Side-chain swaps in a minibinder against a Bacteroidales DUF6371 protein

An exposed strand beside a set of helices poses a double chemical problem: the strand's backbone needs hydrogen-bond partners, while the methionines and leucines of the helices need shelter from water. The target here, a DUF6371 domain-containing protein from Bacteroidales, presents such a site to a 63-residue minibinder.

The target sequence, possibly one domain of the protein, is: GTSKLWPGSCVFWQTDIDGNVRTGKVMLYDAETGKRVKEPFNHVTWVHSLLRLPDFNLRQCFFGEHLLPMNRGKPVAIVESEKTALVAAYYLPEYVWLASGGKNGCFNSDALRVLLGRQVILYPDIGATDQWRQKLTQLRNLGIKANIFNYLEEVATDNERTAGLDIADYLLQIEPDQEVMQAMIRRNPMLQKLIDDLQLTLVSVERYNPDTDAINKTSNTEKQ

The starting binder is: GERTEYFLVRVLAPPGITLARLRRAVREVQAELRRARSDVLLSAELNPRGRVVVYKNWRYVRR

All structures and effects on binding are computed rather than measured, and may be mistaken. Residues numbered up to 63 below are the binder's, and higher numbers are the target's.

1. The swap p.Phe7Leu replaces a ring on the binder's first strand that lies against target Val180, Val205 and Arg207. Predicted binding is weaker than for the starting design. Leucine keeps only the Arg207 contact, probably because it is too short to reach the valines.

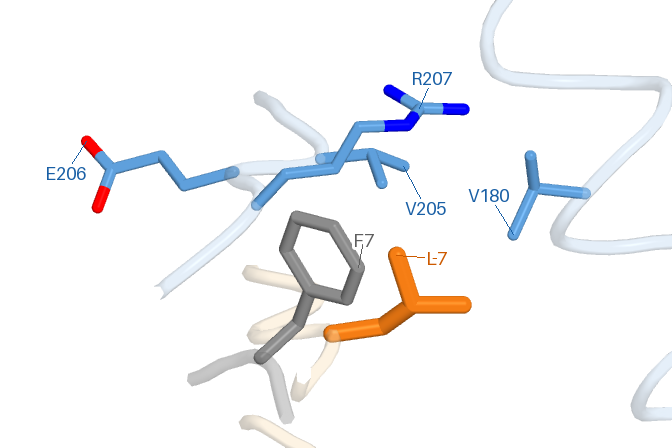
The swap p.Phe7Leu is shown near target Val180, Val205 and Arg207, with the old side chain gray, the new one orange and target residues blue. Each close-up shows one of several predicted models, with close polar atoms joined by dashes; a bond that most other predictions lack is treated as absent in the text.

2. With p.Phe7Arg, the same ring gives way to a long, charged side chain. Computed binding is about the same, and Phe7 stays. Arginine touches Val180, Val205 and Arg207, suggesting that reach matters more here than aromatic character.

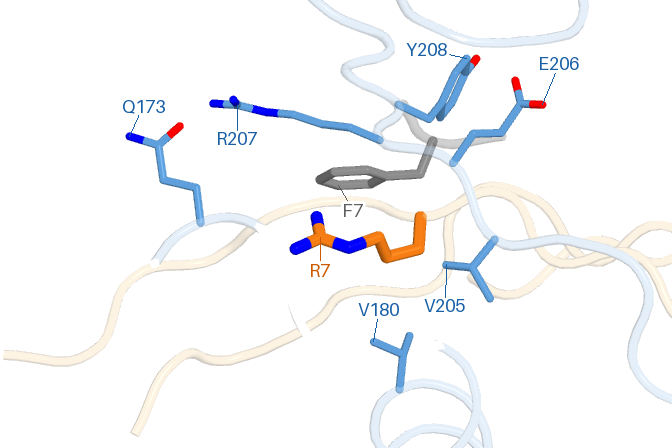
The swap p.Phe7Arg appears with target Val180, Val205 and Arg207.

3. This candidate combines p.Phe7Ile, p.Leu12Thr and p.Ser38Leu. Along the strand from Phe7, Leu12 pairs its backbone with target Thr201 and touches Val203, while loop residue Ser38 hydrogen-bonds to Asn188. Predicted binding is far weaker. No reliable bound arrangement emerges, so a short side chain at position 7 and a lost hydrogen bond at 38 are only possible causes.

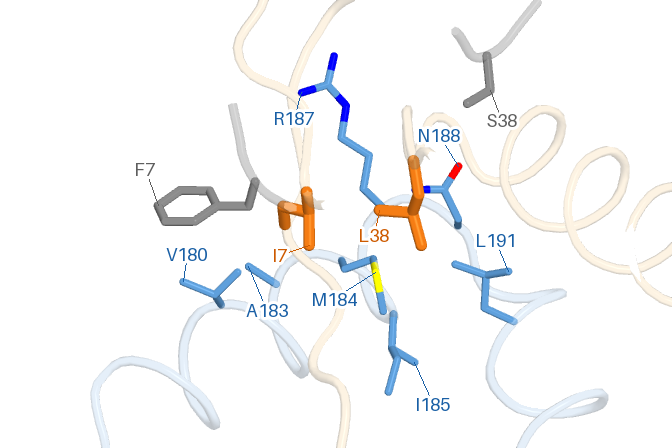
The swaps p.Phe7Ile and p.Ser38Leu are overlaid on the earlier pose near target Val180, Met184 and Asn188.

4. The swaps are p.Tyr6Met, p.Leu41Trp and p.Trp58Ile, one on each strand. Tyr6 pairs with target Tyr208 and rests against it and Pro210, Leu41 has no steady partner, and Trp58 covers Val180, Ala183 and Met184. Computed binding hardly changes, and the swaps are set aside. Met6 preserves the tyrosine's contacts, but neither Trp41 nor Ile58 engages the target steadily. The binder shifts and brings Glu32 against Met190, which may offset the loss.

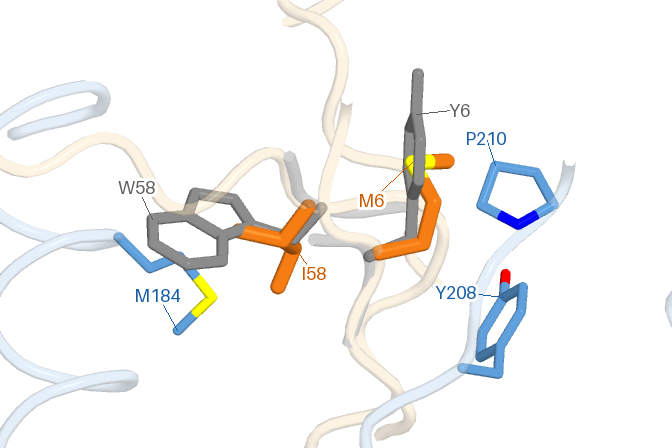
The swaps p.Tyr6Met and p.Trp58Ile are drawn with target Met184, Tyr208 and Pro210.

5. In the binder's helix, p.Leu22Ala trims a side chain that only grazes target Leu198 and Leu200. The candidate is predicted to bind more tightly and becomes the best design so far. Ala22 still brushes Leu198, but the binder moves: Arg21 hydrogen-bonds to the backbone of Asp197, Ala25 meets Leu198, and Val26 meets Leu194. Removing bulk seems to let the helix settle against the target.

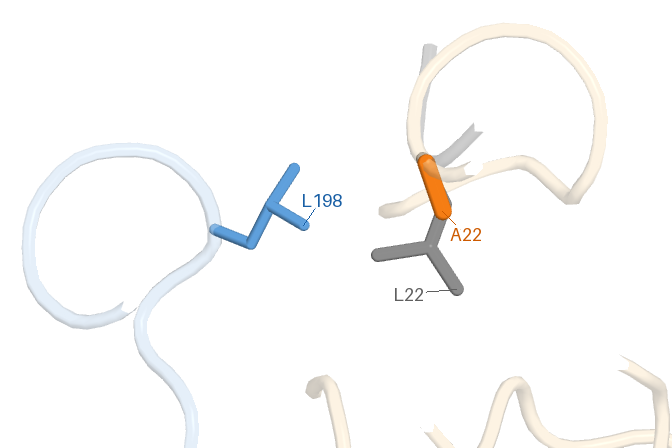
The swap p.Leu22Ala is shown beside target Leu198.

6. Next come p.Val9Ser, p.Leu33His and p.Tyr55Glu. Val9 on the first strand touches target Met184 and Val205, helix residue Leu33 touches Asn188 and Met190, and Tyr55 on the third strand has no steady contact at this stage. Computed binding goes down sharply. The complex cannot be modelled with confidence, though polar groups facing a nonpolar surface plausibly shed water for little return.

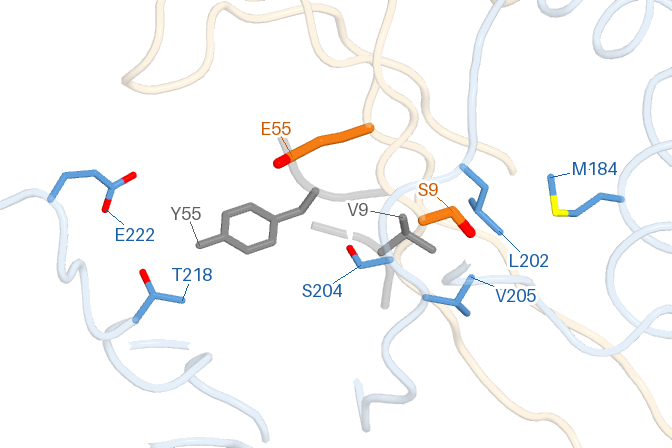
The swaps p.Val9Ser and p.Tyr55Glu appear with target Met184, Val205 and Thr218.

7. The pair p.Leu8Met and p.Val9Lys alters the middle of the first strand. Leu8 pairs with the backbone of target Glu206 and leans on Tyr208, while Val9 faces Met184 and Val205. This candidate is predicted to bind much more weakly, and its placement is uncertain. Burying a charge at position 9 is a likely cause, consistent with the serine candidate, but neither isolates that position.

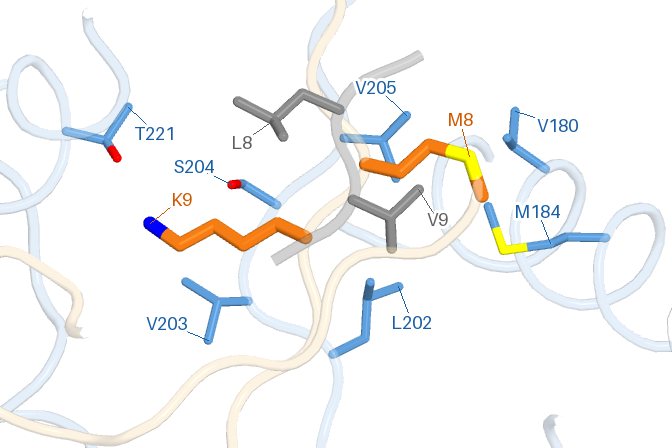
The swaps p.Leu8Met and p.Val9Lys are overlaid on the earlier pose near target Met184, Leu202 and Val205.

8. The swap p.Pro14Tyr changes a loop residue resting on target Gln199. Predicted binding is essentially unchanged, so proline remains. Tyrosine keeps that contact and adds a backbone hydrogen bond to Leu198. Elsewhere, Arg10 trades its salt bridge with Glu206 for one with Glu160, and Asn57 loses its hydrogen bond to Tyr208, so gains and losses may cancel.

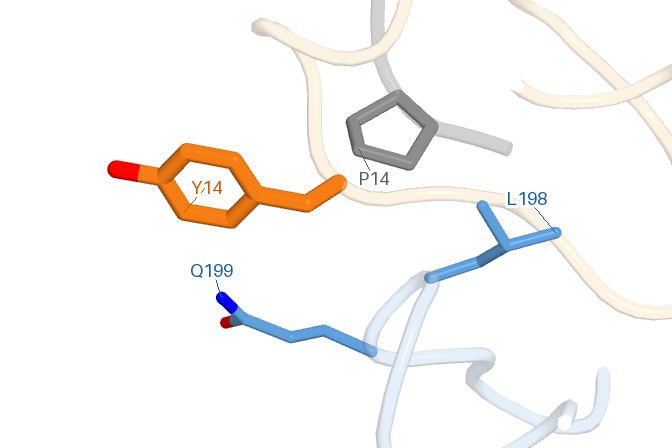
The swap p.Pro14Tyr is shown with target Leu198 and Gln199.

9. This candidate carries p.Ile17Ala, p.Leu33Thr and p.Lys56Met. Loop residue Ile17 touches target Leu198, Leu33 touches Asn188 and Met190, and Lys56 on the third strand lies against Met184. Computed binding goes up, and all three swaps are carried forward. Ala17 loses its contact and Thr33 keeps only Met190, whereas Met56 reaches both Met184 and Ile195. An uncharged chain in this greasy patch may explain the gain, although the swaps are not tested separately and Arg10 also changes partners.

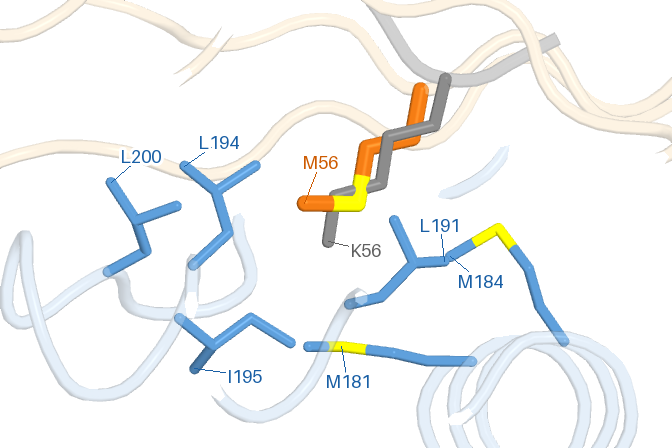
The swap p.Lys56Met is drawn among target Met184, Leu191 and Ile195.

10. The swaps p.Val26Ala and p.Leu42Lys affect a helix residue touching target Leu194 and a second-strand residue touching Leu191. Predicted binding is weaker than for the best design so far. Ala26 scarcely reaches Leu194, Lys42 has no steady partner, and nearby contacts with Asn188 and Met190 disappear. Poorer nonpolar cover of the target's leucines probably loosens this region.

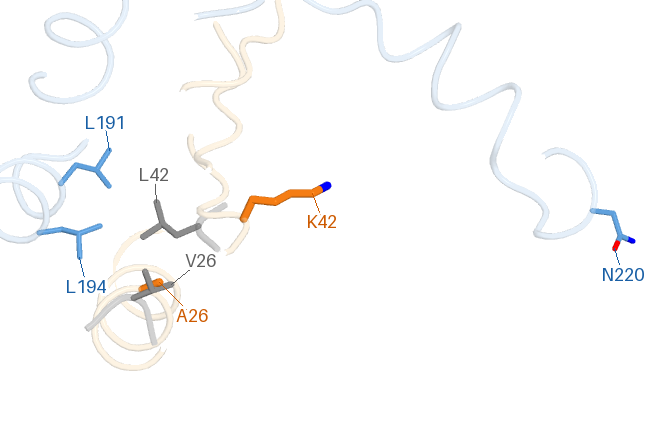
The swaps p.Val26Ala and p.Leu42Lys appear with target Leu191 and Leu194.

11. With p.Tyr55Asn, the third strand loses a ring that now rests on target Thr218. Computed binding holds about level, and tyrosine is retained. Asn55 makes no steady contact, which suggests that touching this target loop contributes little.

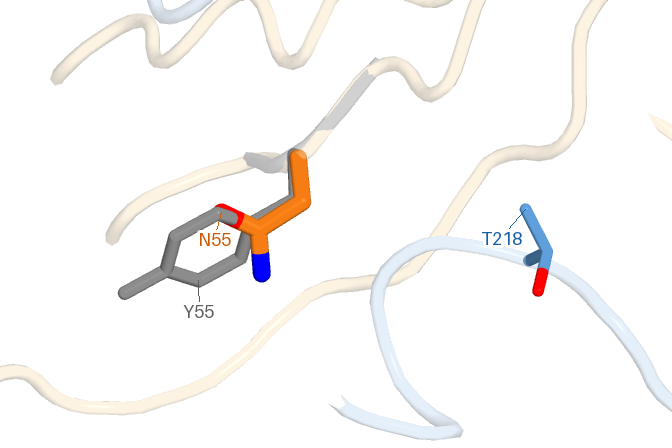
The swap p.Tyr55Asn is shown beside target Thr218.

12. Here p.Leu12Lys, p.Ala36Gly and p.Asn57Leu come together. Leu12 pairs with target Thr201 and now touches Tyr151 and Val155, helix residue Ala36 grazes Met190, and Asn57 on the third strand hydrogen-bonds to Tyr208. The candidate is predicted to bind about as tightly and is not kept. Gly36 and Leu57 lack steady contacts, but Lys12 lies against Val203 and preserves the backbone pairing, which may be what matters at that position.

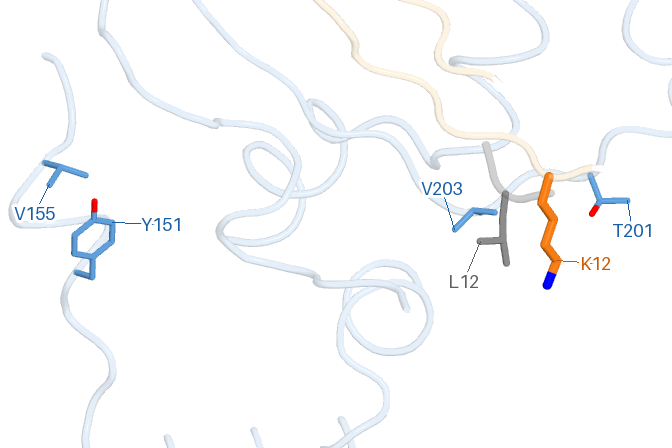
The swap p.Leu12Lys is drawn with target Tyr151, Val155, Thr201 and Val203.

13. The swap p.Tyr60Glu puts an acid on the third strand where a ring lies against target Arg187. There is little change in predicted binding, and Tyr60 stays. Glu60 forms no lasting salt bridge despite the opposite charges, perhaps because water competes well for both groups.

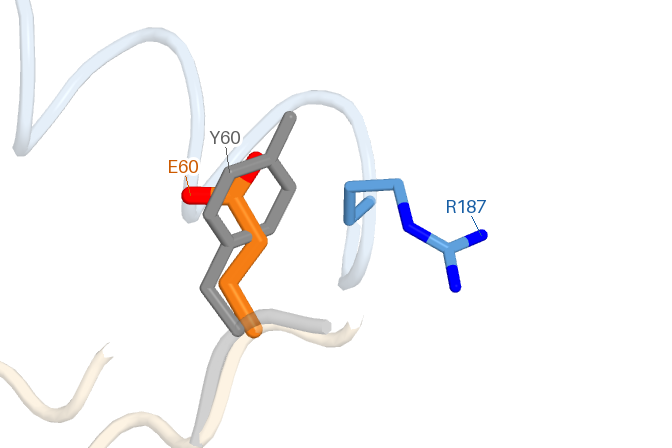
The swap p.Tyr60Glu appears beside target Arg187.

14. In p.Ser38Thr, a methyl group is added to the loop residue that hydrogen-bonds to target Asn188. Computed binding is much the same, leaving serine in place. Threonine touches Asn188 without the hydrogen bond, so that bond appears replaceable.

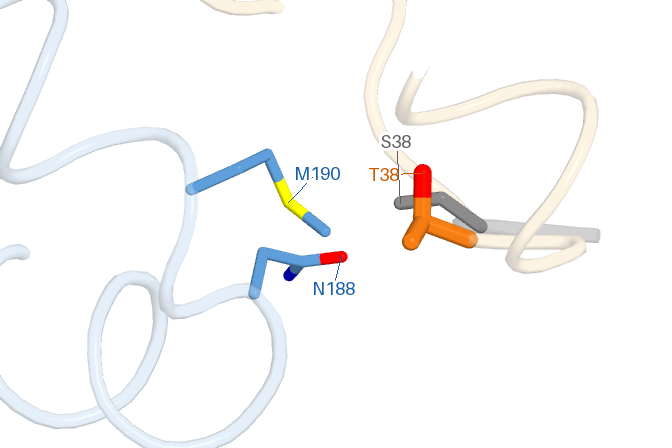
The swap p.Ser38Thr is shown with target Asn188 and Met190.

15. This candidate pairs p.Thr33Leu with p.Arg49Asp. Thr33 touches target Met190, while loop residue Arg49 forms a salt bridge with Glu153, touches Glu154 and sits near the like-charged Arg161. Predicted binding is stronger, and both swaps are kept. Leu33 again spans Asn188 and Met190, and Asp49 has no steady contact. Fuller packing, relief of charge repulsion or both could be responsible.

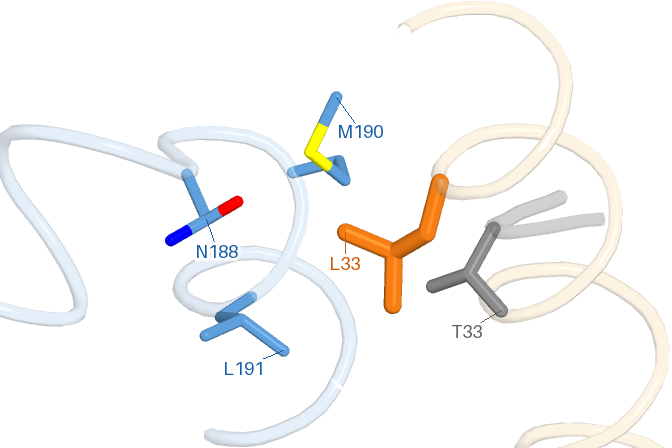
The swap p.Thr33Leu is drawn with target Asn188, Met190 and Leu191.

Candidate 15 is the best overall and is predicted to bind far more tightly than the start, with a confidently modelled interface. It carries p.Ile17Ala, p.Leu22Ala, p.Arg49Asp and p.Lys56Met, with position 33 back at leucine.

Its sequence is: GERTEYFLVRVLAPPGATLARARRAVREVQAELRRARSDVLLSAELNPDGRVVVYMNWRYVRR

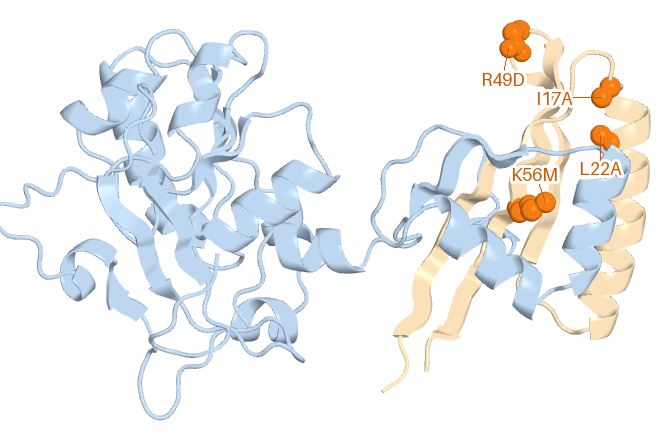
The whole final complex shows the target in pale blue and the binder in pale orange, with side chains that differ from the start as orange spheres.

Against this target, the predictions favor a binder strand, residues 6 to 12, whose backbone pairs with the target between Thr201 and Tyr208. Position 7 suits a side chain with the reach of phenylalanine or arginine, and the valines at 9 and 11 fit against nonpolar surface. The target's helices are covered by hydrophobic residues, notably Val26, Val29, Leu33, Leu42 and Met56, while a small residue at 22 appears to let the binder's helix approach. Positions 14, 38, 55 and 60 each tolerate the single swap tested.

The predictions argue against leucine at 7 or 22. On the less certain evidence of combined swaps, they also disfavor polar or charged residues at 9 and 42, and a smaller side chain at 26.